User: The site on this monooxygenase from Alphaproteobacteria mixes nonpolar helical surface with charged side chains. How can a minibinder cover the first while accommodating the second?

The target sequence is: MCHARCSRRCRAGEGEPTMSQTVVTVTYRLRVPVEAFRARARAVAERIAETPGLAWKIWGLEPETGEGTSLYLFRDAGSAAAFASGPVLAALRDGPAERVEIRLAPVEAGLSAVTRAASALA

The starting binder, of 81 residues, is: SPLTIAEVLREFEREVEELVKNNDKEEILRGLERIEREYLERVREAARAMGGAVTPEELEAALAQLVTIITAVYMLVLFSN

The two are predicted to dock like this:
């Protein structure tokens, strides 16, 4: 007995309530020297890679000013919201950074595909 | 005898607090690795002991809480000096 209909719909997440893929942007200014941050950041990055629901993160860091812009892609809005209000960003704000600002938006997949982001969203 | 997931998480938080309070940086970072490994197993054990009383979503949320708390403590410790 074939379940081809179910398998296609389940592959797209249609078989269970879906939350949109969600982008989280975090901007901040380091209050520690950029070199000191970079020296320790690999260990933090290895831990962040284990964040529930995270597909990937791009780290943007201006070496002269210490201004950071991080872009996270989450597989669903619930995971994104949990991270945005979670202890990791609180630790960033309480530790090496100031002026931490966080924004969330659902992915606009159609427009993103036009600008060649489909594989990054897969 | 198995604890509930909530009891395991409460013990986890207490043990992380004690580790951070009583040790130097290198000992804290090593201890966090040990505590994470131990308590991931303990949460799974508690879930198995509860059987159908624990949903997959509840288990996943507990594991996520554990991992994200460890990450936060890592960040604070690495940048405390």
């Amino acid at each position: 007995m074939c379940h081809a209909r179910c398998s296609r719909r389940c592959r797209a997440g249609e078989g269970e309530p879906t939350m949109s893929q969600t982008v989280v942007t975090v901007t901040y200014r380091l209050r520690v020297p950029v070199e000191a941050f970079r020296a320790r950041a690999r260990a933090v990055a290895e831990r962040i890679a284990e964040t529930p629901g995270l597909a990937w993160k791009i780290w943007g860091l201006e070496p002269e000013t210490g201004e950071g812009t991080s872009l996270y892609l989450f597989r669903d809005a619930g995971s994104a919201a949990a991270f945005a209000s979670g202890p990791v960003l609180a630790a960033l704000r309480d530790g090496p950074a100031e002026r931490v600002e966080i924004r969330l938006a659902p992915v606009e997949a159609g427009l993103s595909a036009v600008t060649r982001a489909a594989s990054a969203l897969a | 005898s198995p604890l509930t997931i909530a009891e395991v998480l409460r013990e986890f938080e207490r043990e992380v607090e004690e580790l951070v309070k009583n040790n130097d940086k290198e000992e804290i970072l090593r201890g966090l690795e040990r505590i994470e490994r131990e308590y991931l197993e303990r949460v799974r054990e508690a879930a198995r002991a509860m059987g159908g009383a624990v949903t997959p979503e509840e288990l996943e949320a507990a594991l996520a809480q554990l991992v994200t708390i460890i990450t936060a403590v890592y960040m604070l410790v690495l940048f405390s000096n």

Model: The binder lays its third helix across the site, with its second helix alongside. All structures and outcomes here are computed predictions, and none is a laboratory measurement. Each variant is made from, and compared with, the best design so far, called the parent sequence. Substitutions are always in the binder.

User: What happens with A to M at position 64, A to Y at position 72 and F to V at position 79?

Model: The modelled interaction gets weaker. In the parent sequence, A64 rests on target P52, A72 on target P87 and V88, and F79 on target F37, R40 and P96. The variant cannot be placed reliably. Crowding at the alanines or loss of the aromatic ring could be responsible, but their effects are not separated.

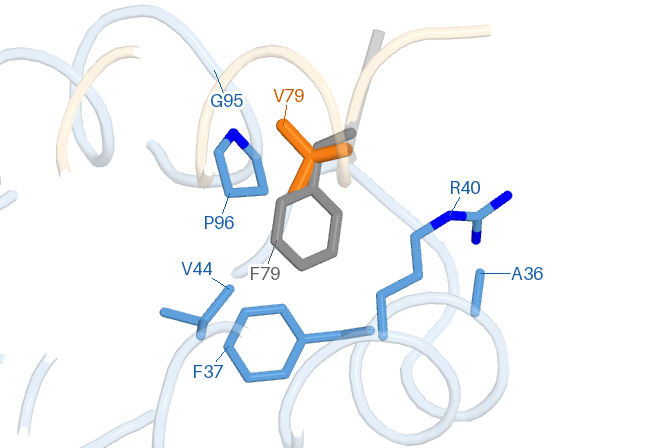
F to V at position 79, overlaid on the parent pose, with the old side chain gray, the new one orange, and target residues including F37, R40 and P96 blue. In every panel, a dashed line is a polar contact in that particular model; only those that persist from model to model count as bonds in the text.

User: And L to R at position 76?

Model: This is predicted to boost binding, and the variant becomes the parent sequence. Leucine lies against target A91 and D94. Arginine keeps both contacts and adds a salt bridge to D94, so its long stem probably stands in for leucine while its tip complements the acid. Binder V67 also gains contact with target P52.

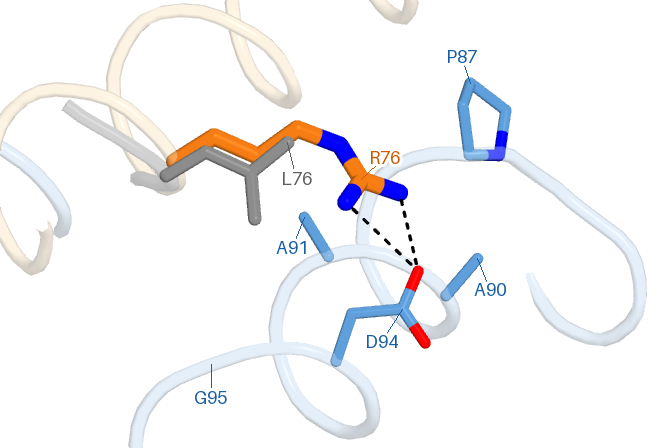
L to R at position 76, beside target A91 and D94.

User: What about T to Y at position 71?

Model: It is predicted to destabilize the complex severely. Threonine sits against target R47 and V88, whereas tyrosine yields no dependable arrangement. The space probably cannot hold a large ring.

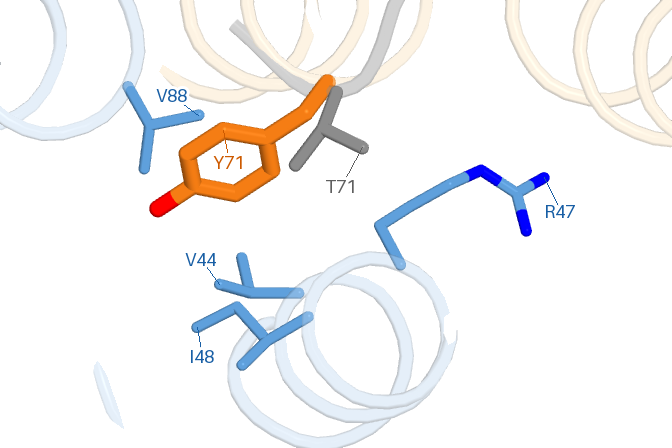
T to Y at position 71, with target V44, R47, I48 and V88.

User: And T to D at position 71?

Model: The modelled interaction gets much weaker. Aspartate forms a salt bridge with target R47 but gives up target V88, and the binder shifts. Its A64 and V67 leave target P52, and its A72 leaves target V88. The charge pair apparently cannot repay the lost nonpolar packing.

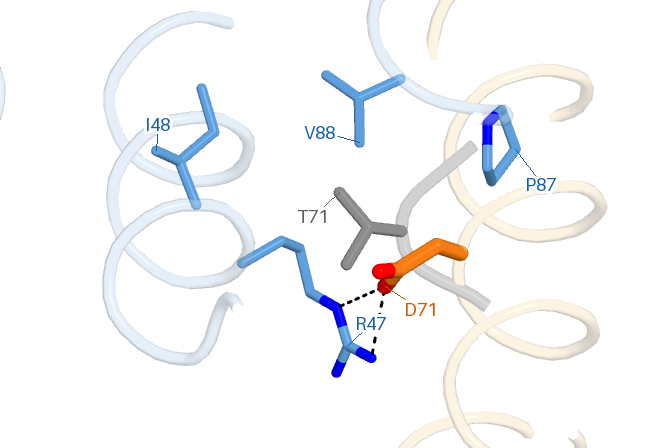
T to D at position 71, near target R47 and V88.

User: How does Y to P at position 74 fare?

Model: It is predicted to be tolerated, with no clear change, so the parent sequence keeps tyrosine. Tyrosine leans on target R47, while proline touches target A43, V44 and R47. Binder I70 and M75 gain contacts, but R76 loses its salt bridge and L78 its backbone hydrogen bond to target R40. Gains and losses may cancel.

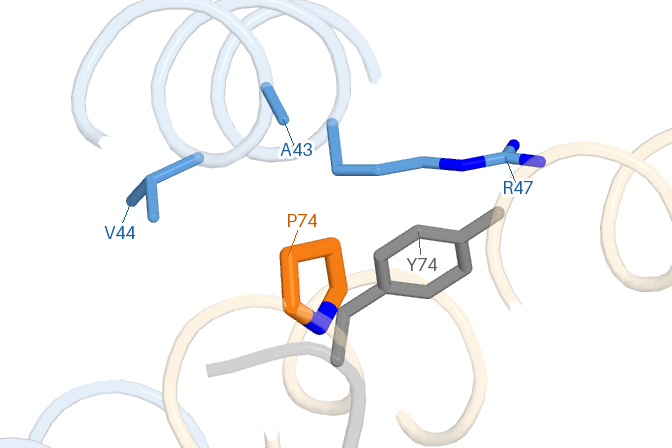
Y to P at position 74, with target A43, V44 and R47.

User: What about E to D at position 36, V to I at position 67 and L to R at position 78?

Model: This variant underperforms badly in silico. In the parent sequence, E36 pairs with target R47, V67 touches target E50 and P52, and L78 has its backbone hydrogen bond to target R40. The variant's placement is too uncertain to show which of these is disturbed.

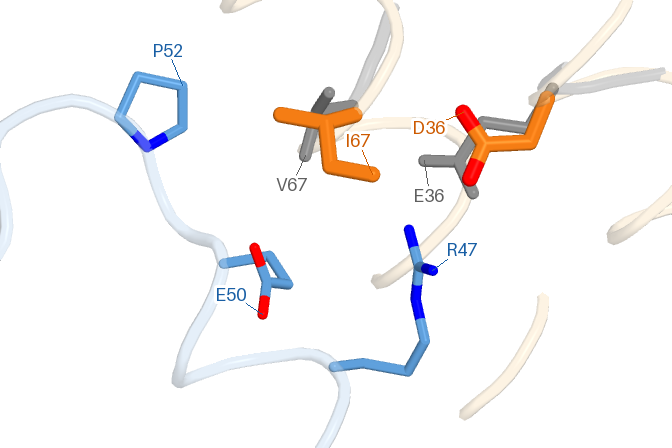
V to I at position 67 and E to D at position 36, overlaid on the parent pose near target R47, E50 and P52.

User: And E to P at position 36?

Model: The substitution is predicted to diminish binding. Glutamate's salt bridge to target R47 disappears, and proline makes no lasting contact in its place. Lacking a backbone amide hydrogen, proline may also disturb the binder's second helix.

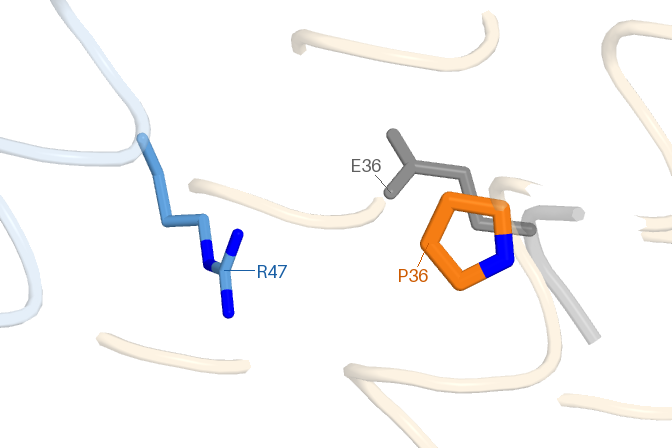
E to P at position 36, with target R47.

User: What does I to Y at position 70 do?

Model: It is predicted to be highly damaging. Isoleucine only grazes target R47, yet with tyrosine no trustworthy complex emerges. So slight a contact does not explain so large an effect.

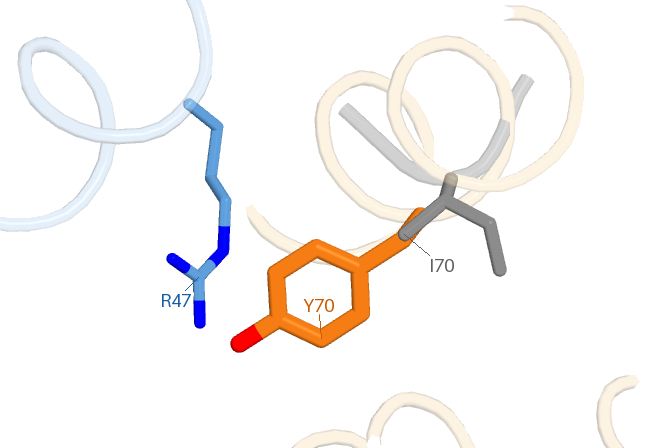
I to Y at position 70, near target R47.

User: And L to R at position 78 by itself?

Model: The modelled interaction gets far weaker. Leucine's backbone hydrogen bond puts it beside target R40, and the arginine variant has no reliable placement. Repulsion between positive charges is a plausible cause. This substitution could suffice to explain the earlier combination containing it, though that does not clear its companions.

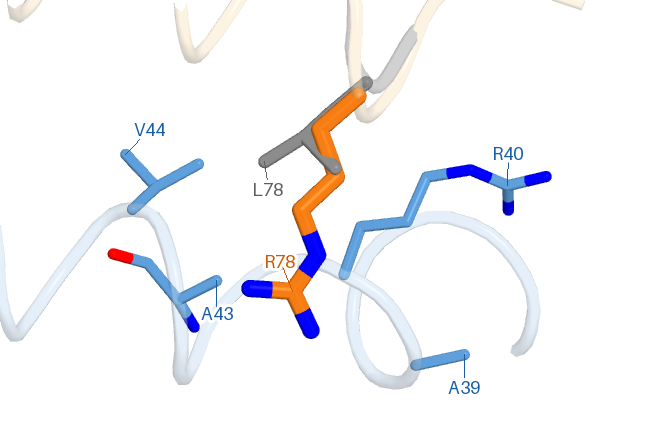
L to R at position 78, overlaid on the parent pose near target R40, A43 and V44.

User: What about Y to E at position 74?

Model: It is predicted to diminish binding sharply. Tyrosine's packing against target R47 gives way to a salt bridge with target R40, and the binder moves. Its V67 leaves target P52, and its R76 separates from target D94. Since proline is tolerated here, nonpolar contact seems to matter more than the aromatic ring itself.

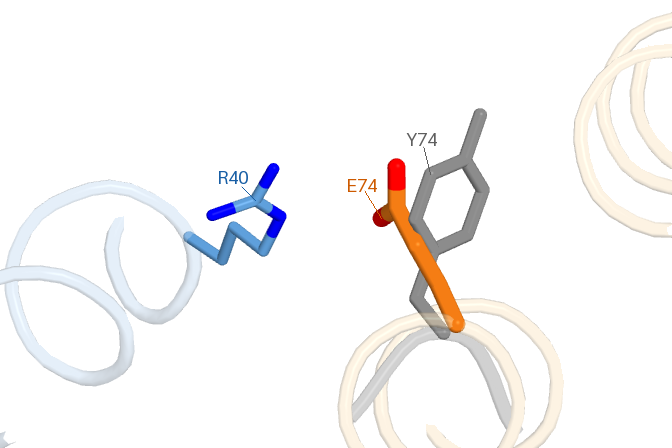
Y to E at position 74, near target R40, with the parent binder overlaid on the new pose.

User: How about V to M at position 67, Y to T at position 74 and L to F at position 78?

Model: Together they are predicted to destabilize the complex greatly. M67 keeps target E50 but loses P52, and T74 hydrogen bonds to target R47 instead of packing there. F78 covers target R40, A43 and V44 without the backbone hydrogen bond. Binder R76 also packs less closely with target D94. No single substitution can be blamed.

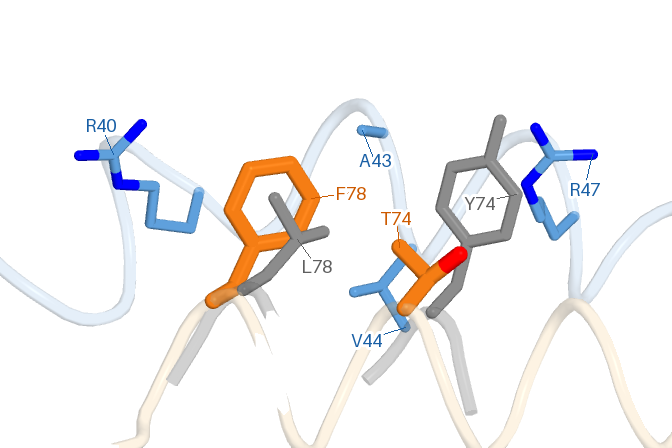
L to F at position 78 and Y to T at position 74, with target R40, A43, V44 and R47.

User: And L to I at position 78?

Model: This variant outperforms the parent sequence in silico and replaces it. Isoleucine retains the backbone hydrogen bond to target R40 and also nestles against that residue, while binder Y74 gains target A43. Branching nearer the backbone may fit this surface better at the same size.

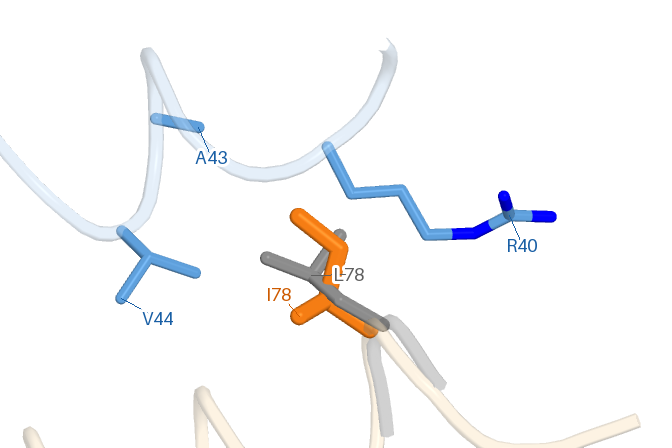
L to I at position 78, beside target R40, A43 and V44.

User: From there, what about I to K at position 78?

Model: The modelled interaction gets weaker. Lysine preserves the backbone hydrogen bond, but its side chain rests on target V44 instead of R40. As with arginine, a positive charge seems poorly suited to the neighbourhood of target R40.

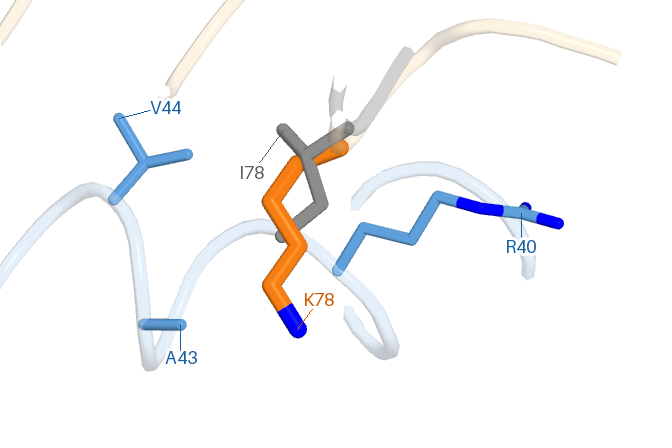
I to K at position 78, with target R40, A43 and V44.

User: What happens with M to Y at position 75?

Model: The change is predicted to be very damaging. Methionine fits among target V44, V88 and L92, whereas the tyrosine variant cannot be positioned with confidence. A flexible nonpolar chain can probably follow this hydrophobic surface where a rigid ring with a hydroxyl cannot.

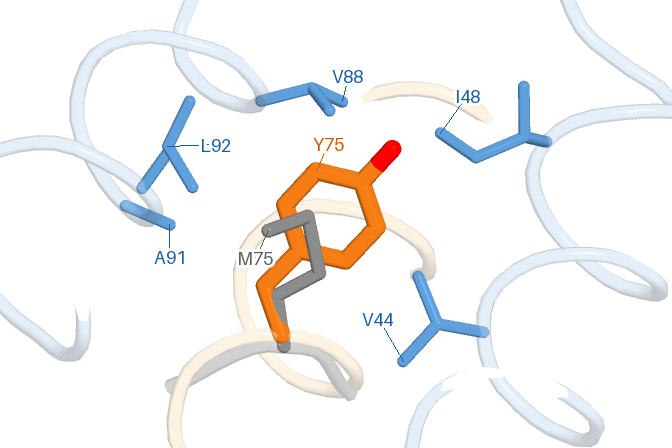
M to Y at position 75, overlaid on the parent pose among target V44, V88 and L92.

User: And T to E at position 71?

Model: It underperforms by a wide margin in silico. Threonine's contact with target V88 is exchanged for a salt bridge to target R47, and the binder is displaced. Its M75, I78 and F79 gain contacts, but A64, V67 and T68 lose target P52, E50 and P87 respectively. Pairing the acid appears to cost that stretch of helix its seating.

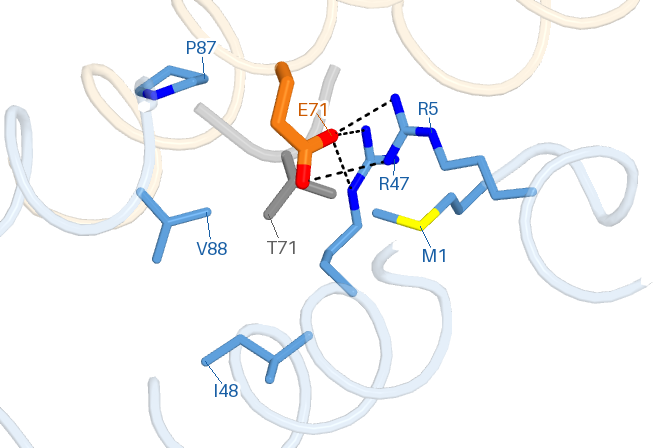
T to E at position 71, near target R47, I48, P87 and V88.

User: What does T to D at position 71 do in this parent sequence?

Model: Again it is predicted to destabilize the complex strongly. Aspartate trades target V88 for a salt bridge with R47, and the binder shifts. Although I78 gains target V44, binder A64, V67 and A72 lose target P52, E50 and V88 respectively. A new salt bridge has to be weighed against what moves to permit it.

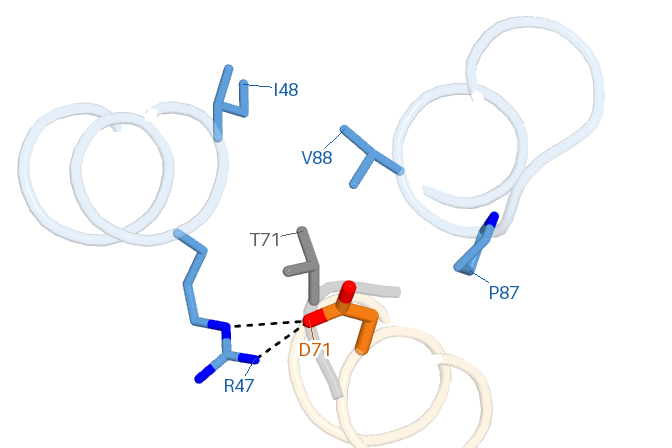
T to D at position 71, with target R47, I48, P87 and V88.

User: How about A to E at position 6, E to K at position 60 and T to L at position 68?

Model: The combination is predicted to be advantageous, and all three enter the parent sequence. K60 forms a salt bridge with target D76, where glutamate has no persistent contact. L68 extends threonine's contact with target P87 to A82 and F83, while position 6 stays off the target. Binder I78 gains target V44, and V67 loses target E50. The charge pair and broader hydrophobic coverage are plausible contributors, but neither is tested alone.

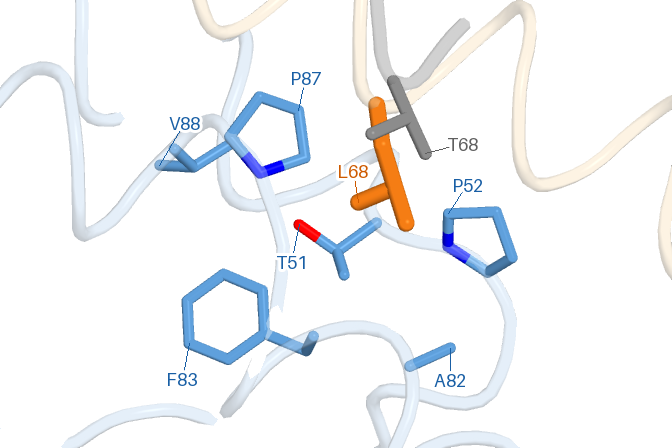
T to L at position 68, with target A82, F83 and P87.

User: And I to T at position 69?

Model: The modelled interaction is essentially unchanged, and isoleucine stays. Either residue merely brushes target P87, which suggests that the interface depends little on this side chain.

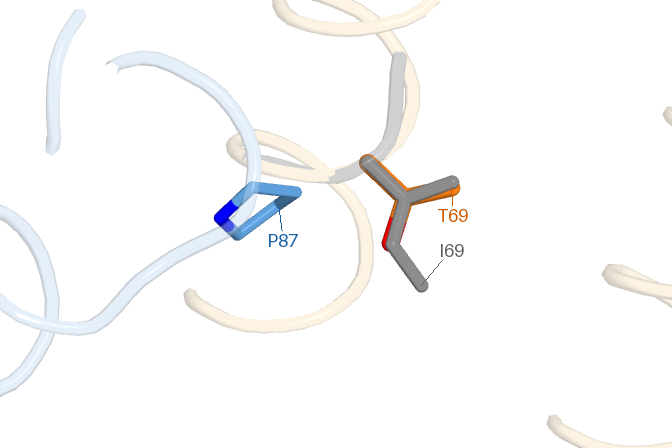
I to T at position 69, near target P87.

User: Which design is best overall?

Model: It is the one carrying E6, K60, L68, R76 and I78. It far outperforms the starting binder in silico, and its interface is predicted with confidence.

Its sequence is: SPLTIEEVLREFEREVEELVKNNDKEEILRGLERIEREYLERVREAARAMGGAVTPEELKAALAQLVLIITAVYMRVIFSN

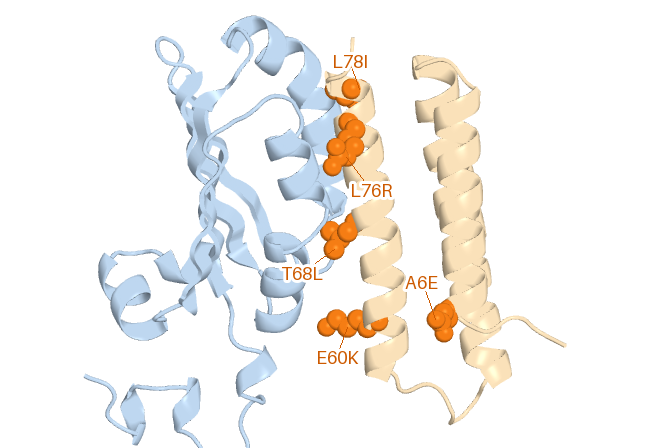
The whole final complex, with the target pale blue, the binder pale orange, and side chains that differ from the start as orange spheres.

User: What does this target want from a binder?

Model: The predictions favor a helix with a largely nonpolar face. Binder A64 and V67 cover target P52, L68 meets target A82, F83 and P87, and A72 sits on target P87 and V88. Flexible M75 fits target V88, A91 and L92, while F79 covers target F37, R40, V44 and P96. Position 71 does best with small, uncharged threonine, position 74 with a side chain that packs against target R47, and position 78 with isoleucine against target R40.

Around that face, they favor complementary charges: binder E36 with target R47, R76 with target D94 and, less certainly, K60 with target D76. They disfavor tyrosine at binder positions 70, 71 and 75, proline at 36, positive charge at 78, and acids at 71 or 74, which find a target arginine but shift the binder and sacrifice packing elsewhere.